Student: The target is a TCA17-like protein from Saccharomycetaceae, possibly a single domain of it. Its sequence: MSLVPCFVSLIDELDKPILIYVPNETENELNDVLKYNVLSNISLDYFESPLITWTSLDTKPLLKSIFQLEGVSVFGMLIKQTGLKIVIGFAQNTLNGGDDELKEIDQIFESVRKIYVRVKCNPLIANGDEISTVESLERKFDELFTSTEVEL

The starting design, an 83-residue minibinder: NPQRMLDFYEYRLKQFKKNPKALEKAIKEAEEEIKKYKDIISEDEMFEQLEEVIEEYAEVVGEPPPKSLVKLFKSIIKSVFKQ

Predicted complex (target, then binder):
């Protein structure tokens, strides 16, 4: 996987943030993390828009480009069955606009969804301990997005 | 934090051993969550997710989960997809 998001946001059916994950967060300043929180919150209005189709006729989630702001292109996906909203931002200077790019972005969303499902469906972790849920998600996202986090 | 996850897994297994209602609740909640995904995730994909759970546990704890617990997780998946 060569494309790396600048943030991944998971938001529940009640619009409560589950996690805003920032790859290599220690290399990011607090203002950048606050910006990503704002971008995630802006995306919520788009999920409520009657003009946007978030699921296919057979209820499969659709990947949508939502908006671009402050050098970040923001994409979204609604898992209607659970109400989960996935919001992922990419720095515009890492995007080339080709069809292969959209397929790569779709693969990133698929990987994020699979990780979330694995955590939520795991009886050892799920549904009673928010801290352990978040920590498990962060560990798997680190494995997915930050292969060089530790150097010797 | 690897140590925090190790402590958490040990706590959860201890909780299940000492309190059967805690295990029953966790199983019920997992079943309900799997049902939400039944229409968009195949049974085969759900079993692949279980294998990842087992591997993650083993990396943290240094050994696989108890076999009786793994069998129970598998039975939940089969039950949901057979309905």
């Amino acid at each position: 996987m060569s494309l790396v998001p600048c943030f991944v946001s998971l938001i529940d059916e009640l619009d409560k943030p589950i996690l805003i994950y920032v790859p290599n967060e220690t290399e990011n300043e607090l203002n950048d993390v606050l910006k990503y929180n704002v971008l995630s919150n802006i995306s919520l209005d788009y999920f409520e828009s009657p003009l946007i189709t978030w699921t296919s006729l057979d209820t499969k989630p659709l990947l949508k480009s939502i908006f671009q702001l402050e050098g970040v292109s923001v994409f979204g996906m609604l898992i209607k069955q659970t109400g989960l909203k996935i919001v992922i931002g990419f720095a515009q200077n890492t995007l080339n606009g080709g069809d292969d790019e959209l397929k790569e972005i779709d693969q990133i969303f698929e990987s994020v969804r699979k990780i979330y499902v694995r955590v939520k469906c795991n009886p050892l972790i799920a549904n009673g301990d928010e801290i352990s849920t978040v920590e498990s998600l962060e560990r798997k996202f680190d494995e997915l997005f930050t292969s060089t986090e530790v150097e010797l | 934090n690897p140590q925090r996850m190790l402590d958490f897994y040990e706590y959860r297994l201890k909780q299940f051993k000492k309190n059967p209602k805690a295990l029953e609740k966790a199983i019920k909640e997992a079943e309900e969550e799997i049902k939400k995904y039944k229409d968009i995730i195949s049974e085969d994909e759900m079993f692949e997710q279980l294998e990842e759970v087992i591997e993650e546990y083993a990396e943290v704890v240094g050994e696989p989960p108890p076999k009786s617990l793994v069998k129970l997780f598998k039975s939940i998946i089969k039950s949901v997809f057979k309905q």

Where do the two meet?

Tutor: The site centres on a target helix bearing Arg113, Lys114, Val117, Arg118, Lys120 and Cys121, and the following loop, which includes Asn122, Pro123 and Leu124. Target Ile79, Gln81 and Thr82 flank it. The binder has four helices and makes most of its contacts through the first three. All structures and binding effects here are computed predictions, not measurements.

Student: Each round alters the binder that is the current lead. What do A26I and E29Y do to the starting design?

Tutor: Predicted binding is essentially unchanged, so neither is kept. In helix 2, Ala26 only grazes target Pro123, and Ile26 finds no lasting contact. Tyr29 extends glutamate's contact with target Asn127 to Ala126 and Gly128. The pose shifts and binder Arg4 loses its salt bridge to target Glu135, so gains and losses may cancel.

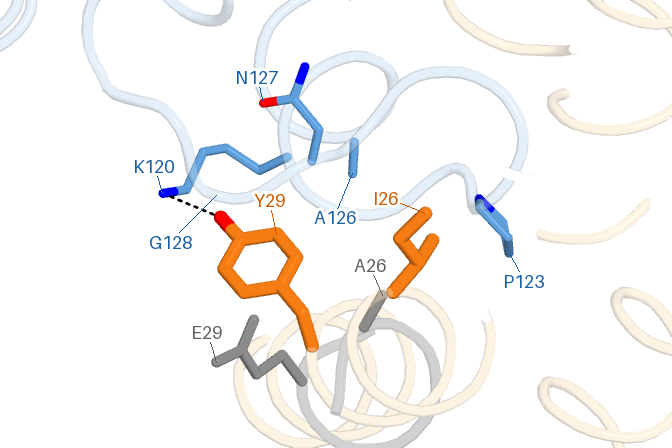
A26I and E29Y near target Pro123, Ala126, Asn127 and Gly128, with old side chains gray, new ones orange and target residues blue. The close-ups each come from a single predicted structure, whose polar contacts are dashed; the discussion ignores those that don't recur across predictions.

Student: What about F8V, R12L, I34T and E56S?

Tutor: Predicted binding is sharply reduced, with no reliable pose. In helix 1, Phe8 covers target Leu124 and Ile125, and Arg12 hydrogen-bonds to the backbone of Pro123 and Leu124. Binder Ile34 meets target Cys121, and binder Glu56 meets target Lys140. Smaller replacements may give up too much contact, though no single substitution can be blamed.

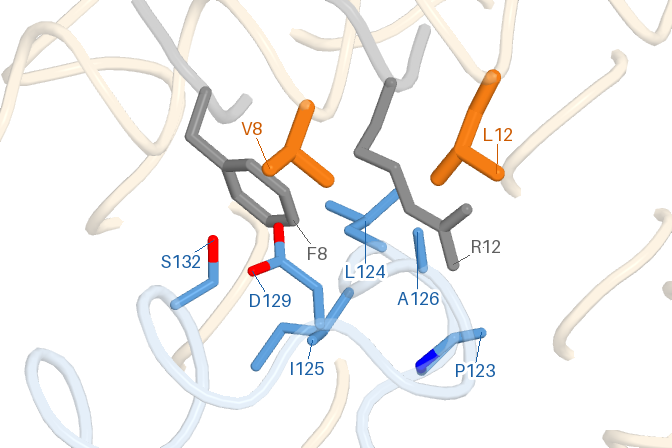
F8V and R12L beside target Pro123, Leu124, Ile125 and Asp129.

Student: And Y37R with E56Q?

Tutor: Predicted binding is greatly improved, and this becomes the current lead. In helix 2, Arg37 keeps tyrosine's contacts with target Thr82 and Val117 but trades Cys121 for Lys120. In helix 3, Gln56 hydrogen-bonds to target Asn122 instead of resting against Lys140. The pose shifts, bringing binder Leu13 onto target Leu124 and binder Ile27 onto target Pro123. The new hydrogen bond and nonpolar packing plausibly help, but the two substitutions cannot be credited separately.

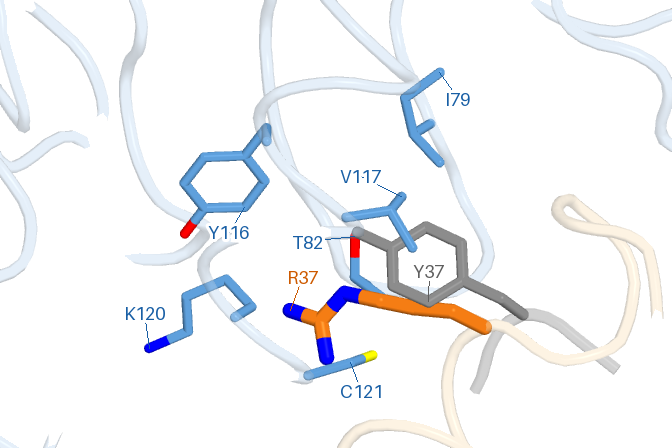
Y37R with target Thr82, Val117, Lys120 and Cys121.

Student: How does Y57F fare?

Tutor: It is predicted to be very harmful. Tyr57, in helix 3, lies against target Leu124, and with phenylalanine the complex has no trustworthy pose. Only a hydroxyl is removed, which suggests that group matters, but the contacts do not show why.

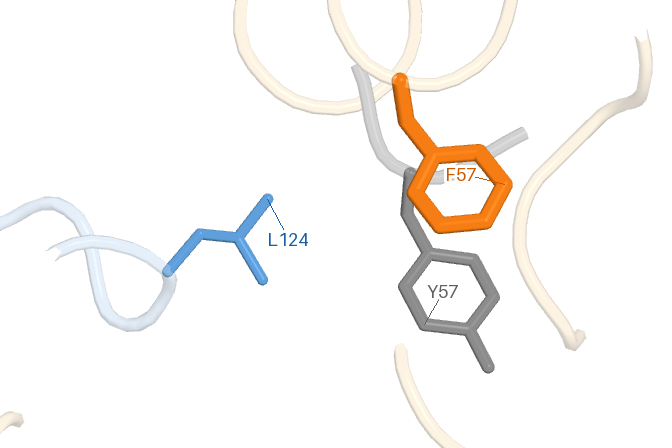
Y57F next to target Leu124.

Student: What happens with I40V?

Tutor: Predicted binding is heavily reduced, and the binder's placement becomes uncertain. Ile40, in helix 2, touches target Gln81 and has a backbone hydrogen bond with Arg113. Valine is one carbon smaller and may not fill the space.

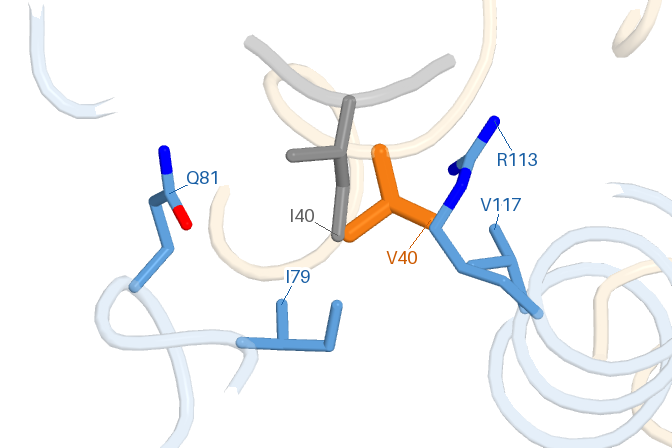
I40V overlaid on the earlier design's pose, with target Ile79, Gln81, Arg113 and Val117.

Student: And the combination M5L, Y9F, E45D and E48Q?

Tutor: It is predicted to diminish binding severely, leaving no dependable pose. Near the binder's N-terminus, Met5 touches target Ile131 and Tyr9 brushes Leu124. In helix 3, Glu45 and Glu48 form salt bridges with target Lys114 and Arg118, respectively. Neutral Gln48 cannot form a salt bridge, which is one possible cause.

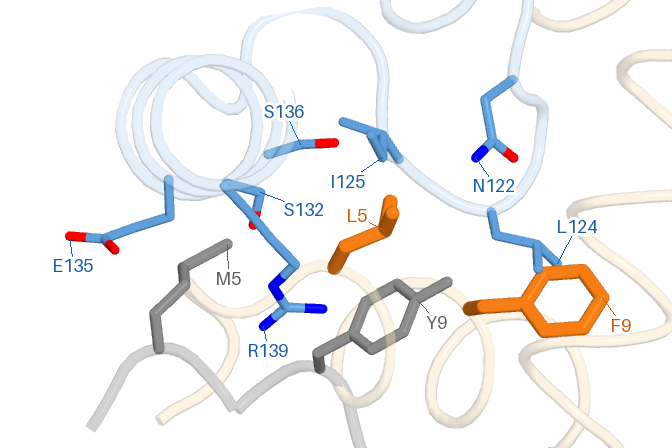
M5L and Y9F overlaid on the earlier design's pose, near target Leu124, Ile125 and Glu135.

Student: What does the round with R12L and Q49A give?

Tutor: Predicted binding is greatly reduced, and no convincing pose emerges. Arg12 hydrogen-bonds to the backbone of target Leu124, while Gln49, in helix 3, does so to that of Arg118 and also packs against it. Neither new side chain can hydrogen-bond, and alanine offers little packing. Either substitution could be responsible.

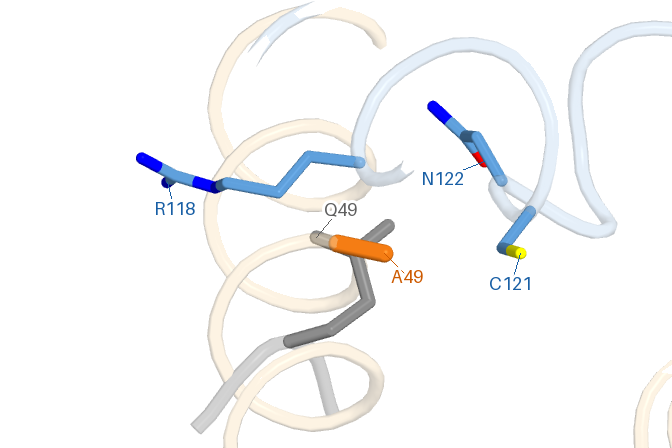
Q49A with target Arg118, Cys121 and Asn122.

Student: How about L6Y and E33N?

Tutor: The pair is predicted to be very harmful. Leu6, in the binder's opening loop, skims target Arg139, and Tyr6 makes no stable contact. In helix 2, Asn33 retains glutamate's packing against target Lys120 and Cys121, adding hydrogen bonds to the Lys120 backbone and Asn127. Elsewhere, binder Leu13 leaves target Leu124 and binder Ala26 leaves target Pro123. Added hydrogen bonds may not make up for lost nonpolar packing.

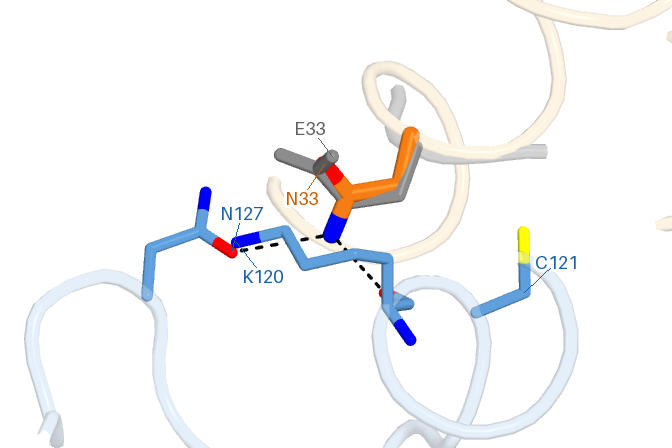
E33N beside target Lys120, Cys121 and Asn127.

Student: And E33V with R37K?

Tutor: Predicted binding is steeply reduced, without a credible pose. Both helix 2 residues touch target Lys120 in the current lead. Valine removes a negative charge near it, while lysine keeps arginine's charge but lacks its broad, flat tip. Either difference might matter.

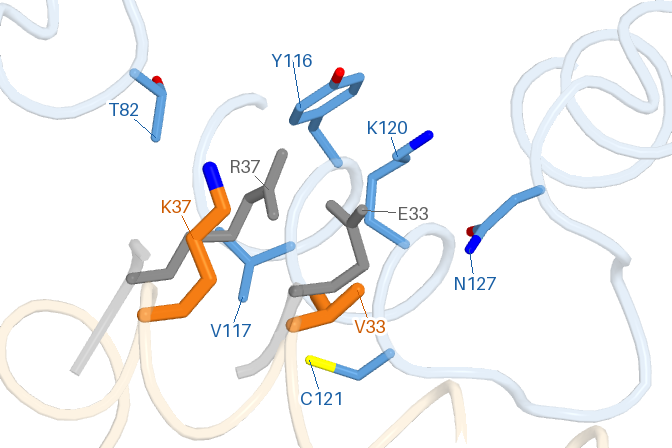
E33V and R37K with target Thr82, Val117, Lys120 and Cys121.

Student: What does I40K do?

Tutor: It is predicted to diminish binding greatly, and the pose is unreliable. Lysine replaces a compact nonpolar group beside target Gln81 with a positive charge, which nearby target Arg113 may repel.

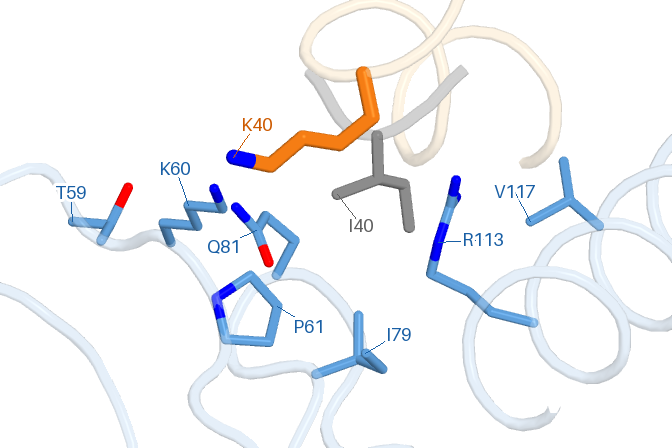
I40K overlaid on the earlier design's pose, with target Pro61, Ile79, Gln81 and Arg113.

Student: What about A26F and E33D?

Tutor: Together they are predicted to be strongly harmful, with no clear placement. Ala26 sits against target Pro123 in the current lead, where phenylalanine may be too bulky. Aspartate keeps Glu33's charge but has less reach toward target Lys120 and Cys121. The two effects cannot be separated.

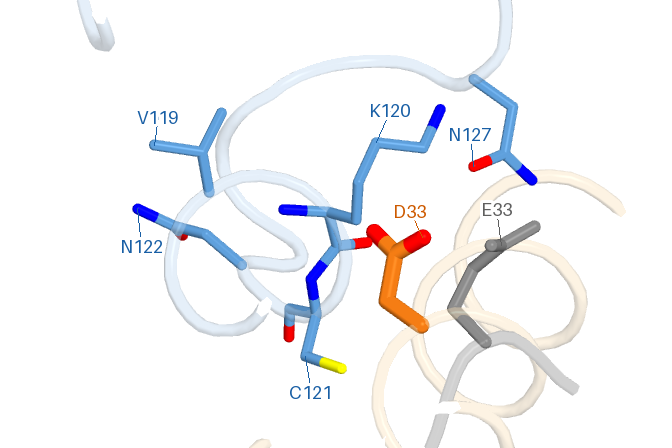
E33D overlaid on the earlier design's pose, near target Lys120, Cys121 and Asn127.

Student: And E33G alone?

Tutor: Predicted binding is again much reduced, and the pose is in doubt. Glycine removes the side chain that lies against target Lys120 and Cys121, and tends to destabilize helices. Every replacement tried here is shorter than glutamate, so reach may matter, though only this round isolates the position.

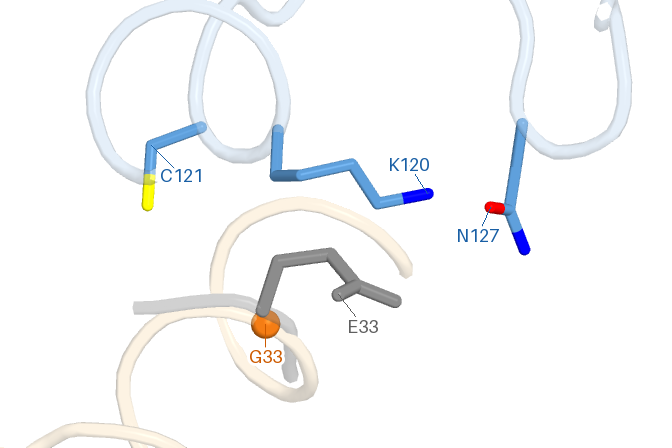
E33G with target Lys120, Cys121 and Asn127.

Student: How do F16L, R37H, E48N and Y57P turn out?

Tutor: They are predicted to diminish binding drastically, yielding no firm pose. The binder loses the rings of Phe16 and Tyr57 against target Leu124, Arg37's long reach across target Val117, and the charge pairing Glu48 with target Arg118. Proline may also disrupt helix 3. Any of these could contribute.

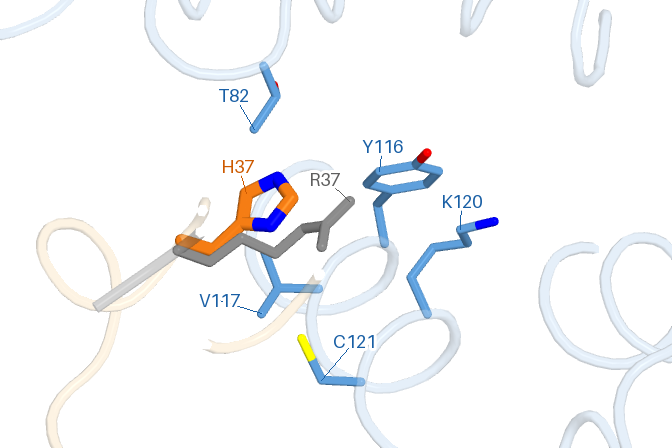
R37H near target Thr82, Val117 and Lys120.

Student: And L13E with I40R?

Tutor: Predicted binding is greatly reduced, with no secure pose. Both put charges in place of nonpolar side chains: Leu13, in helix 1, touches target Leu124, and Ile40 lies by target Gln81 and Arg113. Burying glutamate against leucine is probably costly, as is placing arginine beside arginine.

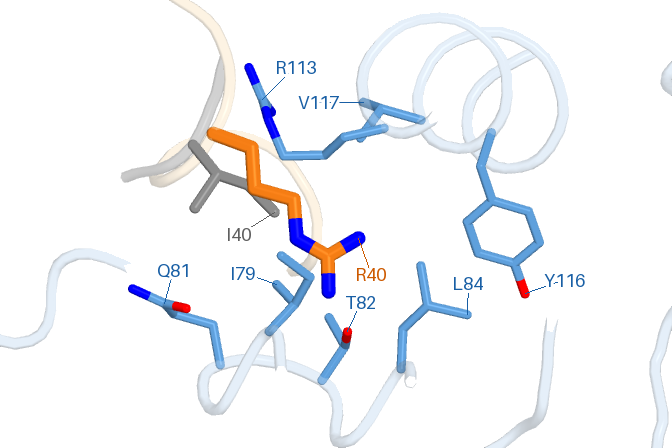
I40R overlaid on the earlier design's pose, with target Ile79, Gln81, Arg113 and Val117.

Student: What comes of I34V, R37I, E45Y and Q49N?

Tutor: This set is predicted to be very harmful, and the pose shifts. In helix 2, Val34 still touches target Cys121, but Ile37 keeps only Val117, losing Thr82 and Lys120. In helix 3, Tyr45 exchanges the salt bridge with target Lys114 for hydrogen bonds to its backbone and to Arg118. Asn49 packs against target Arg118 without glutamine's hydrogen bond. The losses seem to outweigh the gains.

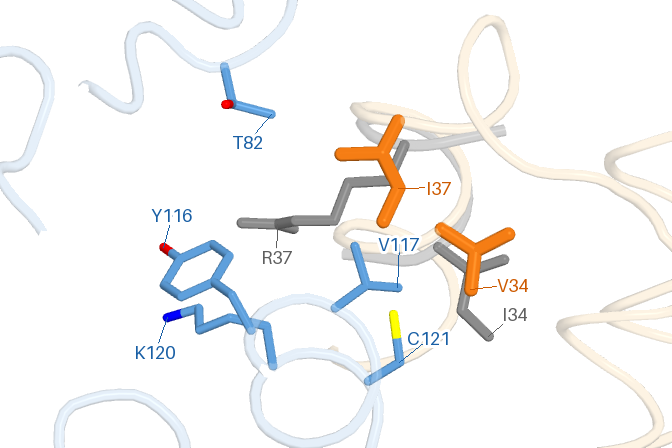
I34V and R37I with target Thr82, Val117, Lys120 and Cys121.

Student: What about I40M?

Tutor: Predicted binding is markedly reduced, and no pose can be trusted. Methionine is nonpolar like isoleucine, but longer, unbranched and more flexible. The spot beside target Gln81 therefore seems sensitive to shape as well as charge.

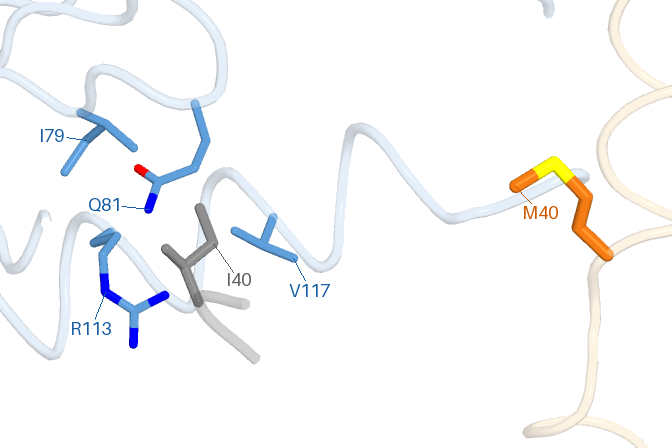
I40M overlaid on the earlier design's pose, near target Ile79, Gln81, Arg113 and Val117.

Student: And R12F, I27W, E52L and Q56V?

Tutor: They are predicted to diminish binding sharply, leaving the pose unresolved. The new side chains cannot reproduce Arg12's hydrogen bond to target Leu124, Glu52's salt bridges to target Arg118 and Lys140, or Gln56's hydrogen bond to target Asn122. Tryptophan may also crowd target Pro123, where Ile27 sits. Their individual shares are unknown.

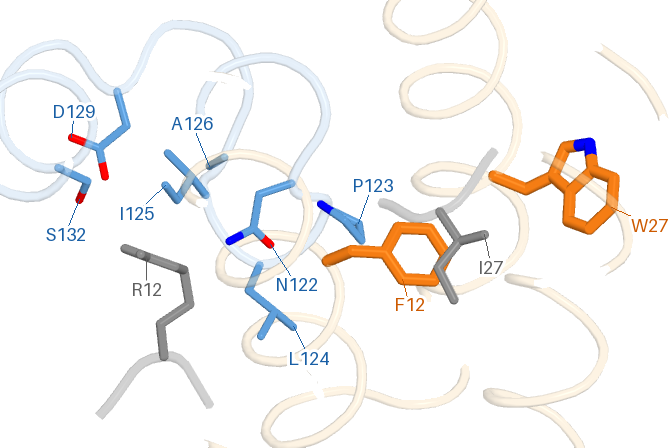
R12F and I27W beside target Pro123, Leu124 and Ile125.

Student: How does Q49L do?

Tutor: It is predicted to boost binding and becomes the current lead. Leucine gives up glutamine's hydrogen bond to the target Arg118 backbone but packs against Arg118, Cys121 and Asn122. The gain comes even though binder Glu45 loses its salt bridge to target Lys114. This helix 3 position appears to favor nonpolar bulk, which the alanine and asparagine tried earlier, alongside other substitutions, do not supply.

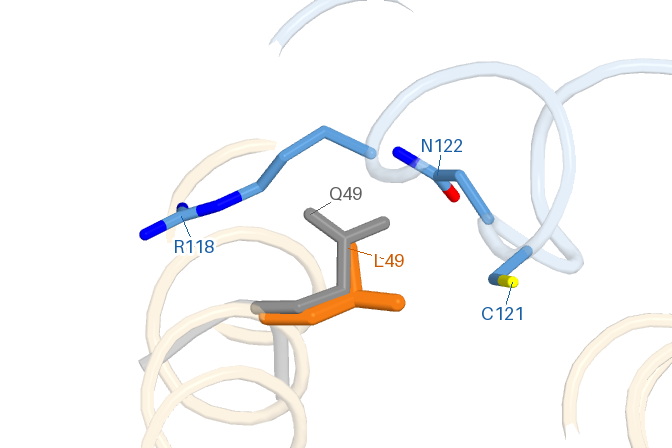
Q49L with target Arg118, Cys121 and Asn122.

Student: What about M5P, L13V, I40L and E45D?

Tutor: Predicted binding is improved, and all four are carried forward. Pro5 drops methionine's contacts with target Ile131 and Glu135, while Val13 still meets Leu124. Leu40 keeps the contact with target Ile79 and the backbone hydrogen bond with Arg113, and exchanges Gln81 for packing against Arg113 and Val117. Asp45 restores the salt bridge to target Lys114, which Glu45 now hardly reaches. Elsewhere, binder Tyr9 settles onto target Leu124 and Ile125, and binder Glu33 leaves target Lys120.

Leucine may have a shape that the other replacements at position 40 lack, but no substitution is isolated here. E45D also belongs to an earlier set predicted to be harmful, so its own effect is uncertain.

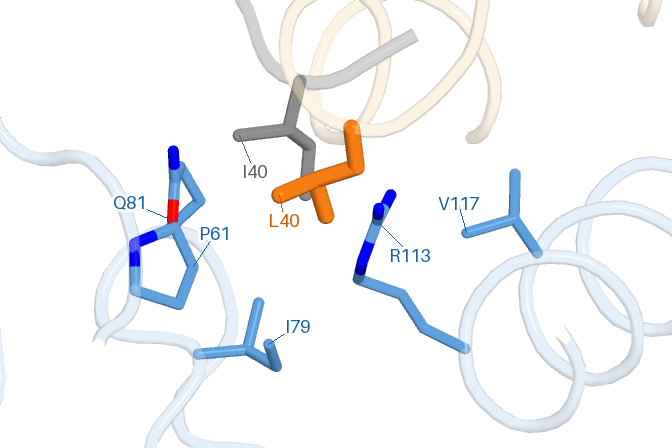
I40L with target Pro61, Ile79, Gln81, Arg113 and Val117.

Student: Which design is best overall?

Tutor: That one, carrying M5P, L13V, Y37R, I40L, E45D, Q49L and E56Q. Its interface is modelled with confidence, and its predicted binding is greatly improved over the start.

Final sequence: NPQRPLDFYEYRVKQFKKNPKALEKAIKEAEEEIKKRKDLISEDDMFELLEEVIEQYAEVVGEPPPKSLVKLFKSIIKSVFKQ

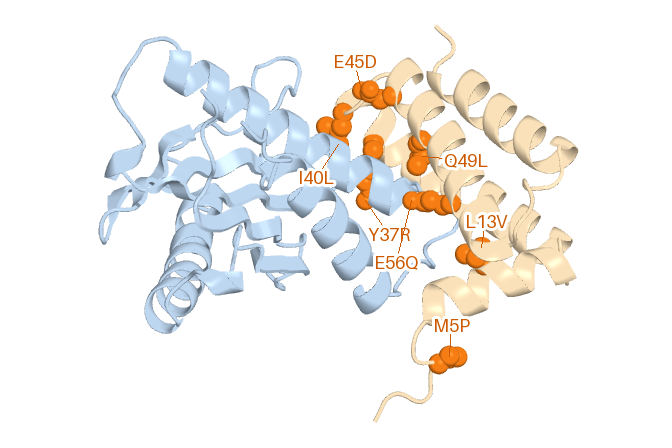
The whole final complex, with the target pale blue, the binder pale orange and side chains that differ from the start as orange spheres.

Student: So what does this target want from a binder?

Tutor: The predictions favor nonpolar cover for the target's loop: binder Tyr9, Val13, Phe16, Val53 and Tyr57 around Leu124, and binder Ala26, Ile27, Ala30 and Phe73 around Pro123. Along the target's helix, they favor leucine at binder position 49 against Arg118 and Cys121, and leucine or isoleucine at position 40 near Arg113. Long side chains appear to suit positions 33 and 37, with glutamate against target Cys121 and arginine across target Thr82, Val117 and Lys120.

Polar partners complete the favored interface. Binder Arg12 hydrogen-bonds to the target loop's backbone and binder Gln56 to target Asn122, while acidic binder residues 45, 48 and 52 pair with target Lys114, Arg118 and Lys140. Support for these individually is weaker, since they change only in combinations.

The clearest things to avoid are valine, methionine or a positive charge at position 40, glycine at 33, and removing Tyr57's hydroxyl. Even a conservative substitution can be predicted to cost a great deal here, and extra hydrogen bonds do not guarantee better predicted binding.